Edits to an antibody Fv against a helix-turn-helix protein

The target is a helix-turn-helix protein, possibly one domain of a longer chain. Its site is mostly helical and mixes charged and hydrophobic side chains.

Target sequence: MPRNSASPLPPEVAARLEMLGARIRDARLRRKFRQVDLATRTKLSRSTIEAIERGSPDTAIGAYARALWVMGLDREIDLIADTALDAEGAALEYQPGERRVRVRKGLDNDF

Starting Fv: VH: QVQLQQSGADLVRPGASVKLSCTASGFELEFRSIHWVKQRPEQGLEWIGRIYAYSGDTKYAPKFQDKATLTADTSSNTAYLQLSSLTSEDTAVYYCGRLGDEDSWGQGTTLTVSS VL: DIVMTQSQKLMSTSVGDRVSITCKASQIIDRKLAWYQQKPGQSPKPLIYLVSKRDTGVPDRFTGSGSGTDFTLTINNVQSDDLADYFCLQYYSSVRTFGAGTKLELK

One part of the site comprises Arg31, Lys32, Phe33, Asp37 and Arg41. The other runs from Trp69 to Leu85 and is rich in acidic residues. Numbering is sequential along each chain, rather than by an antibody convention. All structures and outcomes here are computed, and none has been measured. Each mutant is made from and compared with the parent, the best design so far.

The first mutant combines heavy-chain Y52D and light-chain K53R. Tyr52 lies against target Arg31 and hydrogen-bonds to its backbone, while Lys53 forms a salt bridge with target Asp82 and a hydrogen bond to the Asp78 backbone. The mutant ranks worse and cannot be placed reliably on the target. Either the lost ring or the bulkier cation could be responsible.

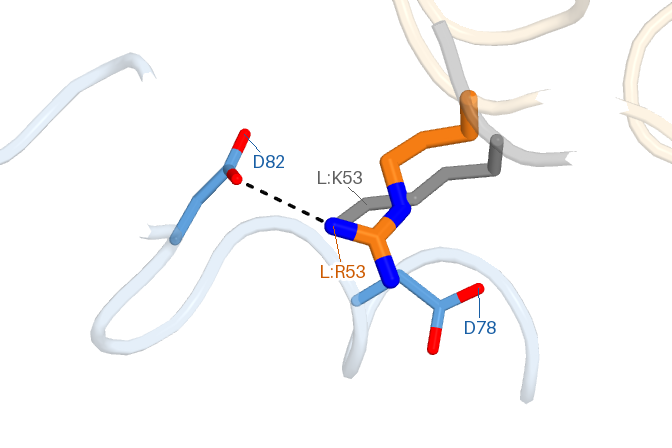
Light-chain K53R near target Asp78 and Asp82, with the old side chain in gray, the new one in orange and target residues in blue. Dashes in these pictures mark polar contacts in a single prediction; some don't hold up in repeat predictions, and the text doesn't count them.

Light-chain Y49S changes a framework tyrosine that rests against target Arg75 and hydrogen-bonds to Asp78. The predicted loss is large, and no dependable binding mode emerges. Serine keeps a hydroxyl but is probably too short to reach the aspartate or cover the arginine.

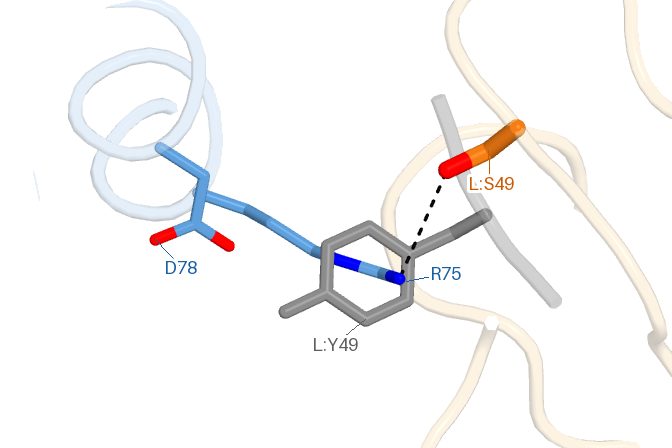
Light-chain Y49S with target Arg75 and Asp78.

Heavy-chain D101K is paired with light-chain L50D. Asp101 only grazes target Gly72 and Arg75, whereas Leu50 makes a hydrophobic contact with target Leu79. This mutant ranks far worse, with its placement uncertain. A carboxylate would plausibly suit Leu79 and its acidic neighbours poorly, but the charge reversal beside Arg75 may also contribute.

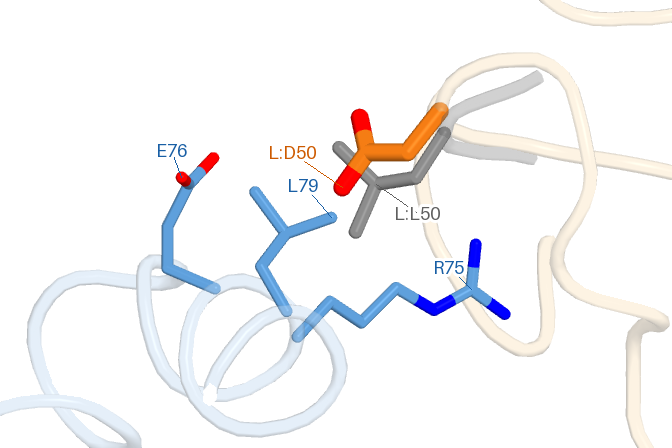
Light-chain L50D, overlaid on the parent's pose, with target Arg75, Glu76 and Leu79.

Heavy-chain Y54H and S55N alter two CDR-H2 residues at target Lys32. Tyr54 contacts it and hydrogen-bonds to its backbone, and Ser55 brushes it. The ranking is essentially unchanged. His54 meets target Phe33 instead, Asn55 remains peripheral, and heavy-chain Tyr52 loses its hydrogen bond. Contact gained elsewhere, between heavy-chain Arg32 and target Gly72, may help offset the losses.

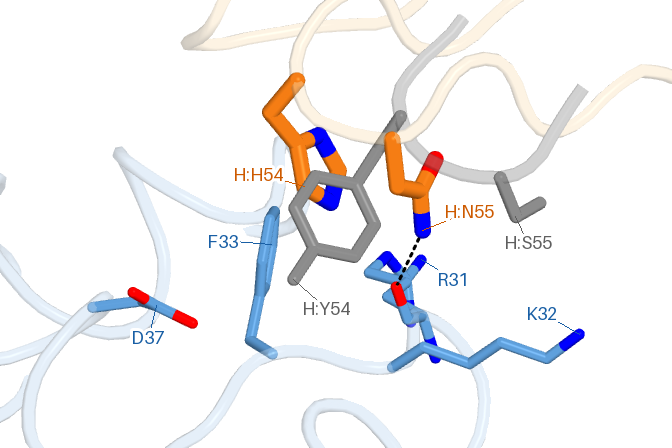
Heavy-chain Y54H and S55N with target Arg31, Lys32, Phe33 and Asp37.

The next mutant carries heavy-chain D103Y, at a residue marginally touching target Arg75, and light-chain Y49F, at the tyrosine contacting Arg75 and Asp78. It underperforms in silico and yields no trustworthy pose. Phenylalanine cannot hydrogen-bond to Asp78, so position 49 may need both ring and hydroxyl, although D103Y confounds that reading.

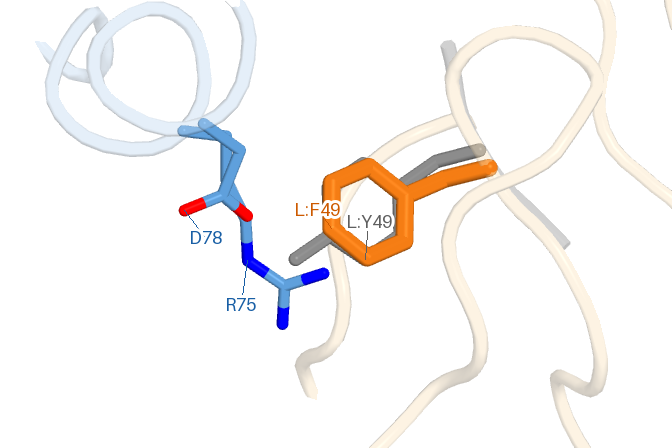
Light-chain Y49F with target Arg75 and Asp78.

Heavy-chain F31Y accompanies light-chain S52N. Phe31 sits against target Phe33 and Arg41, and Ser52 skims target Asp82. The mutant ranks level with the parent. Tyr31 retains only the Arg41 contact and Asn52 stays at the fringe, so neither new polar group appears to find a useful partner.

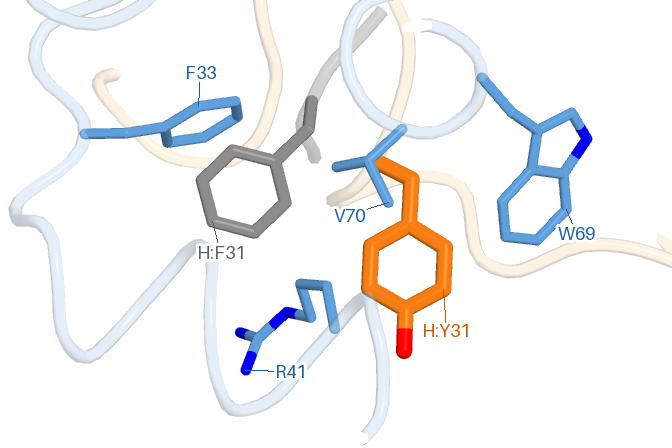
Heavy-chain F31Y with target Phe33, Arg41, Trp69 and Val70.

Heavy-chain F31W enlarges the same ring beside target Phe33 and Arg41, while heavy-chain E102D shortens an acid that touches target Gly72 and lies near the like-charged Asp74. Again the ranking holds steady. Trp31 keeps both contacts, and Asp102 withdraws from Asp74 but also largely from Gly72. Extra aromatic bulk seems to offer little here.

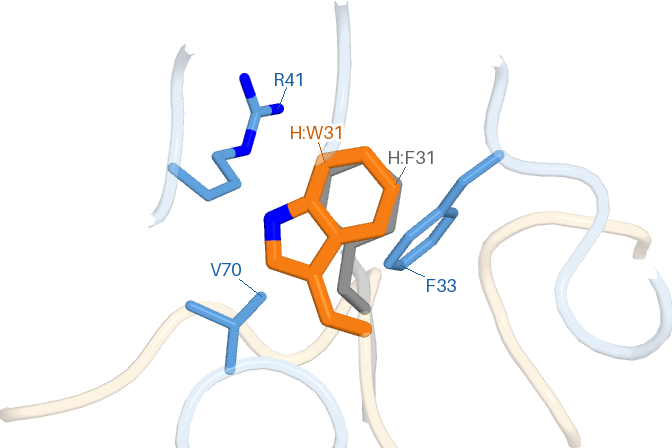
Heavy-chain F31W with target Phe33, Arg41 and Val70.

Light-chain R31W and D55P replace an arginine lying against target Leu85 and an aspartate salt-bridged to target Arg75. The result is a predicted loss, with the complex poorly defined. Proline cannot form the salt bridge and constrains the backbone, making it a plausible cause, though the tryptophan is not tested separately.

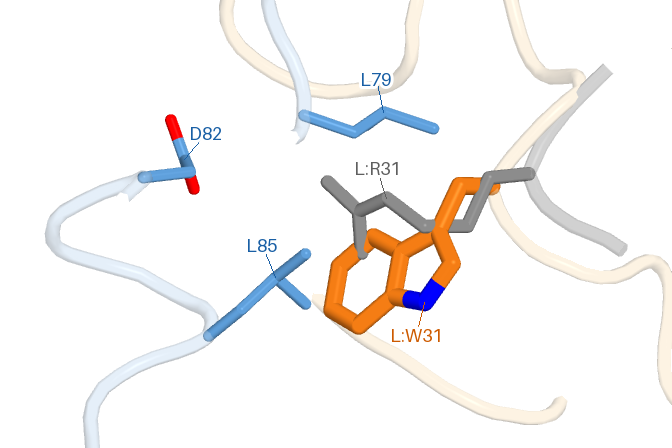
Light-chain R31W with target Leu79, Asp82 and Leu85.

Heavy-chain R32W replaces the CDR-H1 arginine that hydrogen-bonds to the backbone of target Trp69 and Val70. This single edit ranks far worse and leaves the docking unresolved. Arginine can donate hydrogen bonds to several carbonyls near a helix end, which a rigid indole probably cannot reproduce.

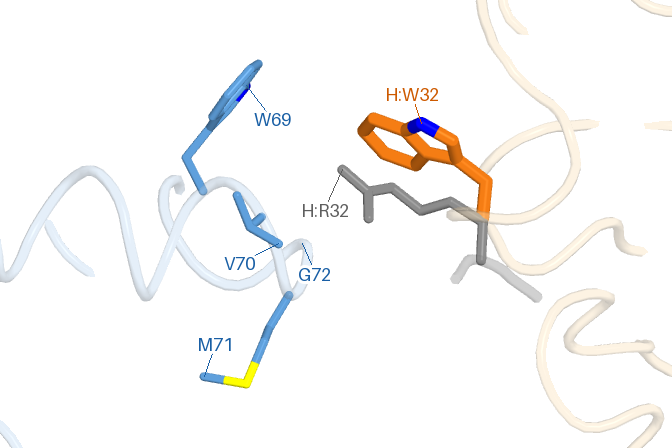
Heavy-chain R32W with target Trp69, Val70, Met71 and Gly72.

Light-chain R31Y changes the arginine beside target Leu85 on its own. There is no appreciable predicted gain or loss. Tyr31 hydrogen-bonds to target Glu76 and contacts Leu79, apparently an even trade. In the heavy chain, Glu102 moves away from target Asp74 while Asp101 approaches Glu76, exchanging one like-charge pairing for another.

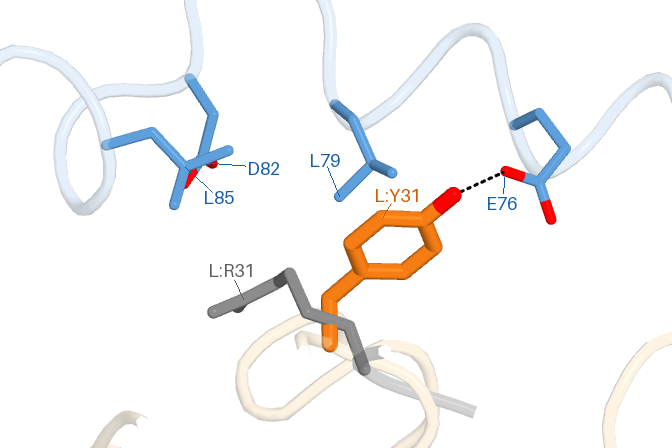
Light-chain R31Y with target Glu76, Leu79, Asp82 and Leu85.

Heavy-chain E28A removes a salt bridge to target Arg41, and light-chain K53R revisits the lysine engaging target Asp78 and Asp82. The pair underperforms the parent, and no reliable pose is found. Both mutants containing K53R fare worse, but each also removes another contact, so the blame cannot be assigned.

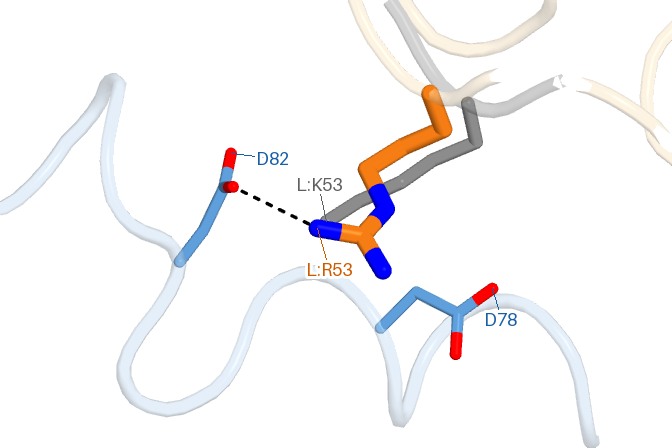
Light-chain K53R with target Asp78 and Asp82.

Heavy-chain E102D, beside target Gly72 and Asp74, now joins light-chain L50E, at the leucine contacting target Leu79. A large predicted loss follows, without a credible pose. Since E102D was tolerated alongside F31W, suspicion falls on Glu50, which would put negative charge near target Glu76 in place of a hydrophobic contact.

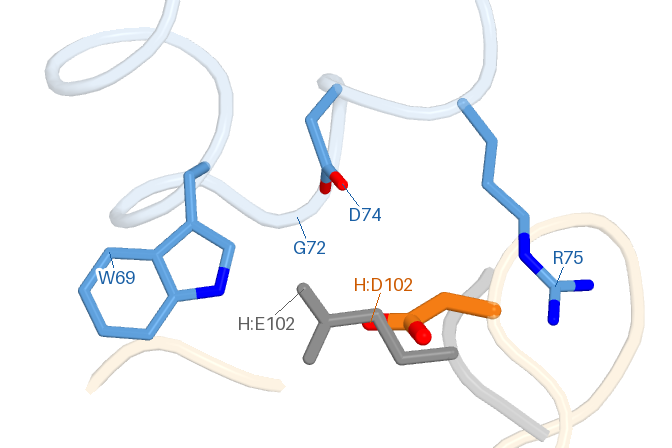
Heavy-chain E102D with target Trp69, Gly72, Asp74 and Arg75.

Heavy-chain E30D and F31A shrink a glutamate salt-bridged to target Arg41 and the ring against target Phe33 and Arg41. The mutant outperforms in silico and becomes the parent. Asp30 keeps the salt bridge, Ala31 lightly touches Phe33 and Val70, and heavy-chain Tyr54 gains a hydrogen bond to target Asp37. Smaller residues may let the loops settle differently, but neither edit can be credited alone.

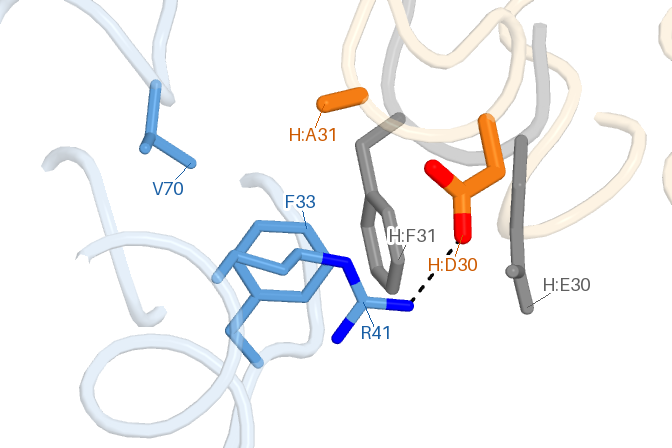
Heavy-chain F31A and E30D with target Phe33, Arg41 and Val70.

On this background, heavy-chain G100R is combined with light-chain L50F. Gly100 makes slight contact with target Arg75, and Leu50 meets target Leu79. The mutant ranks worse. Residue 100 hydrogen-bonds to Arg75 through its backbone and Phe50 still reaches Leu79, but light-chain Lys32 loses its salt bridge to target Glu76. Added bulk at either position may disturb that pairing.

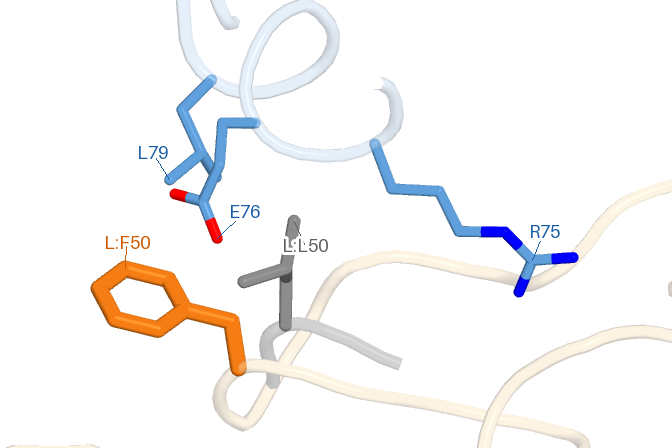
Light-chain L50F with target Arg75, Glu76 and Leu79.

Light-chain L50K and S52T change the leucine at target Leu79 and a serine that now lacks a stable contact. The outcome is a predicted loss. Lys50 forms a salt bridge with target Glu76 but gives up Leu79, and Thr52 finds no partner. The new ion pair seems not to compensate for the lost hydrophobic fit.

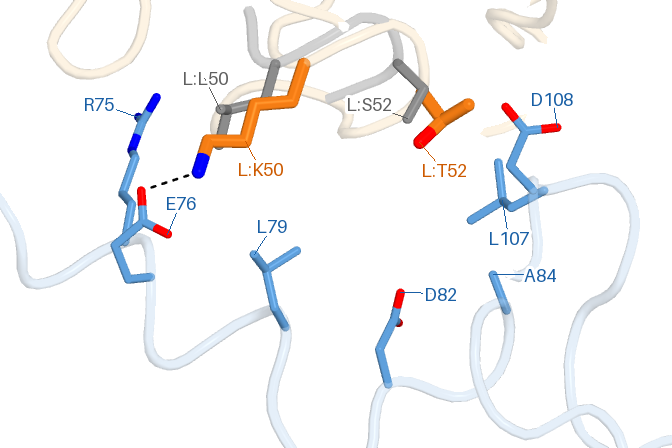
Light-chain L50K and S52T with target residues including Arg75, Glu76, Leu79 and Asp82.

Heavy-chain Y54F and G56D come next. In this parent, Tyr54 contacts target Lys32 and Phe33 and hydrogen-bonds to Asp37, while Gly56 has no consistent contact. The mutant ranks better, and both edits are carried forward. Phe54 lies against Lys32, Phe33, Asp37 and Arg41, and heavy-chain Ser55 closes on Lys32, although heavy-chain Arg32 loses its bond to target Val70. Broader packing may explain the gain, but Asp56, despite having no steady partner, could complement the nearby positive charge.

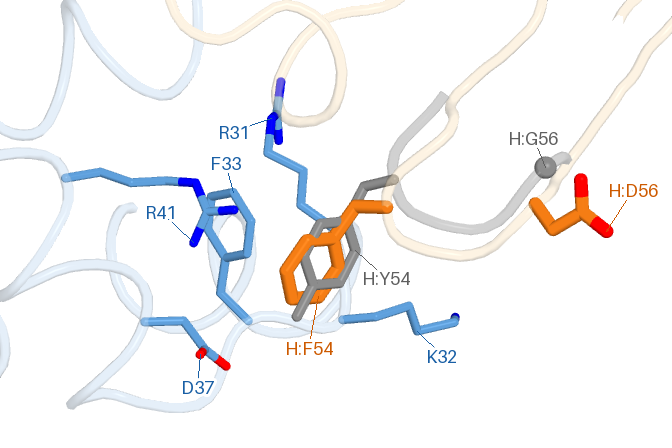
Heavy-chain Y54F and G56D with target Arg31, Lys32, Phe33, Asp37 and Arg41.

Heavy-chain A31I enlarges an alanine that only just reaches target Phe33, Arg41 and Val70. It brings a predicted gain and enters the parent. Ile31 nestles against Phe33 and Val70, and heavy-chain Arg32 recovers its Val70 hydrogen bond, while heavy-chain Tyr52 loses its hydrogen bond and Phe54 leaves target Lys32. A branched aliphatic side chain probably fills this hydrophobic spot better than a methyl group.

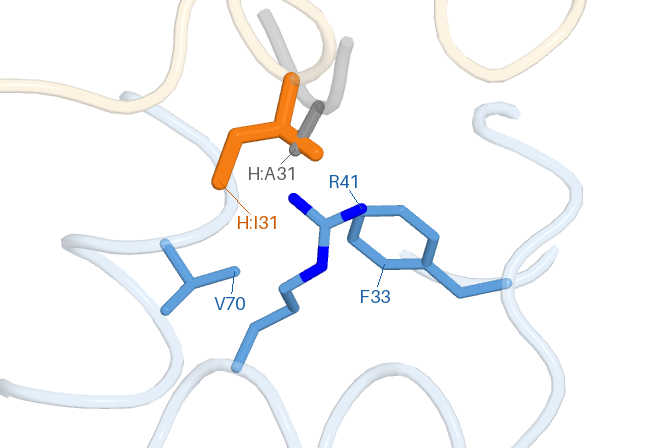
Heavy-chain A31I with target Phe33, Arg41 and Val70.

Heavy-chain G100Y and light-chain D55E alter two partners of target Arg75, one now hydrogen-bonding through its backbone and the other forming a salt bridge. This mutant underperforms in silico. Both interactions persist, and although heavy-chain Glu28 loses some packing against target Arg41, the contacts offer no clear explanation.

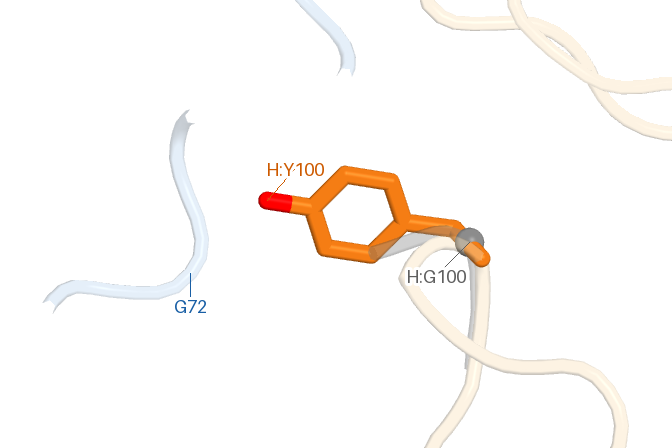
Heavy-chain G100Y with target Gly72.

The best design overall carries heavy-chain E30D, F31I, Y54F and G56D, with the light chain unchanged. It ranks far better than the start, and its predicted interface is of moderate confidence.

Final Fv: VH: QVQLQQSGADLVRPGASVKLSCTASGFELDIRSIHWVKQRPEQGLEWIGRIYAFSDDTKYAPKFQDKATLTADTSSNTAYLQLSSLTSEDTAVYYCGRLGDEDSWGQGTTLTVSS VL: DIVMTQSQKLMSTSVGDRVSITCKASQIIDRKLAWYQQKPGQSPKPLIYLVSKRDTGVPDRFTGSGSGTDFTLTINNVQSDDLADYFCLQYYSSVRTFGAGTKLELK

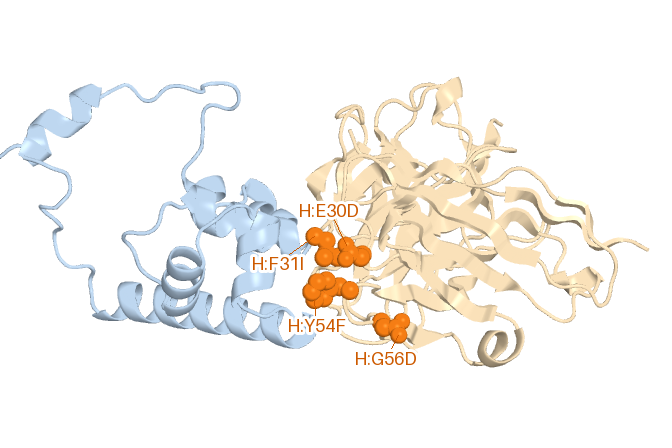
The final complex, with the target in pale blue, the binder in pale orange and side chains that differ from the start as orange spheres.

On the heavy chain, the predictions favor acids at 28 and 30 facing target Arg41, isoleucine at 31 against Phe33 and Val70, and arginine at 32 for the backbone of Trp69 and Val70. Aromatic rings at 52 and 54 cover target Arg31 and Phe33, with Phe54 favored in combination with Asp56. On the light chain, they favor keeping Tyr49 for target Arg75 and Asp78, Leu50 for Leu79, and Lys32, Lys53 and Asp55 opposite Glu76, Asp82 and Arg75, respectively.

The clearest predicted liabilities are tryptophan at heavy-chain 32 and serine at light-chain 49. From paired edits only, the predictions also disfavor charge at light-chain 50, especially negative charge, and bulky replacements for heavy-chain Gly100.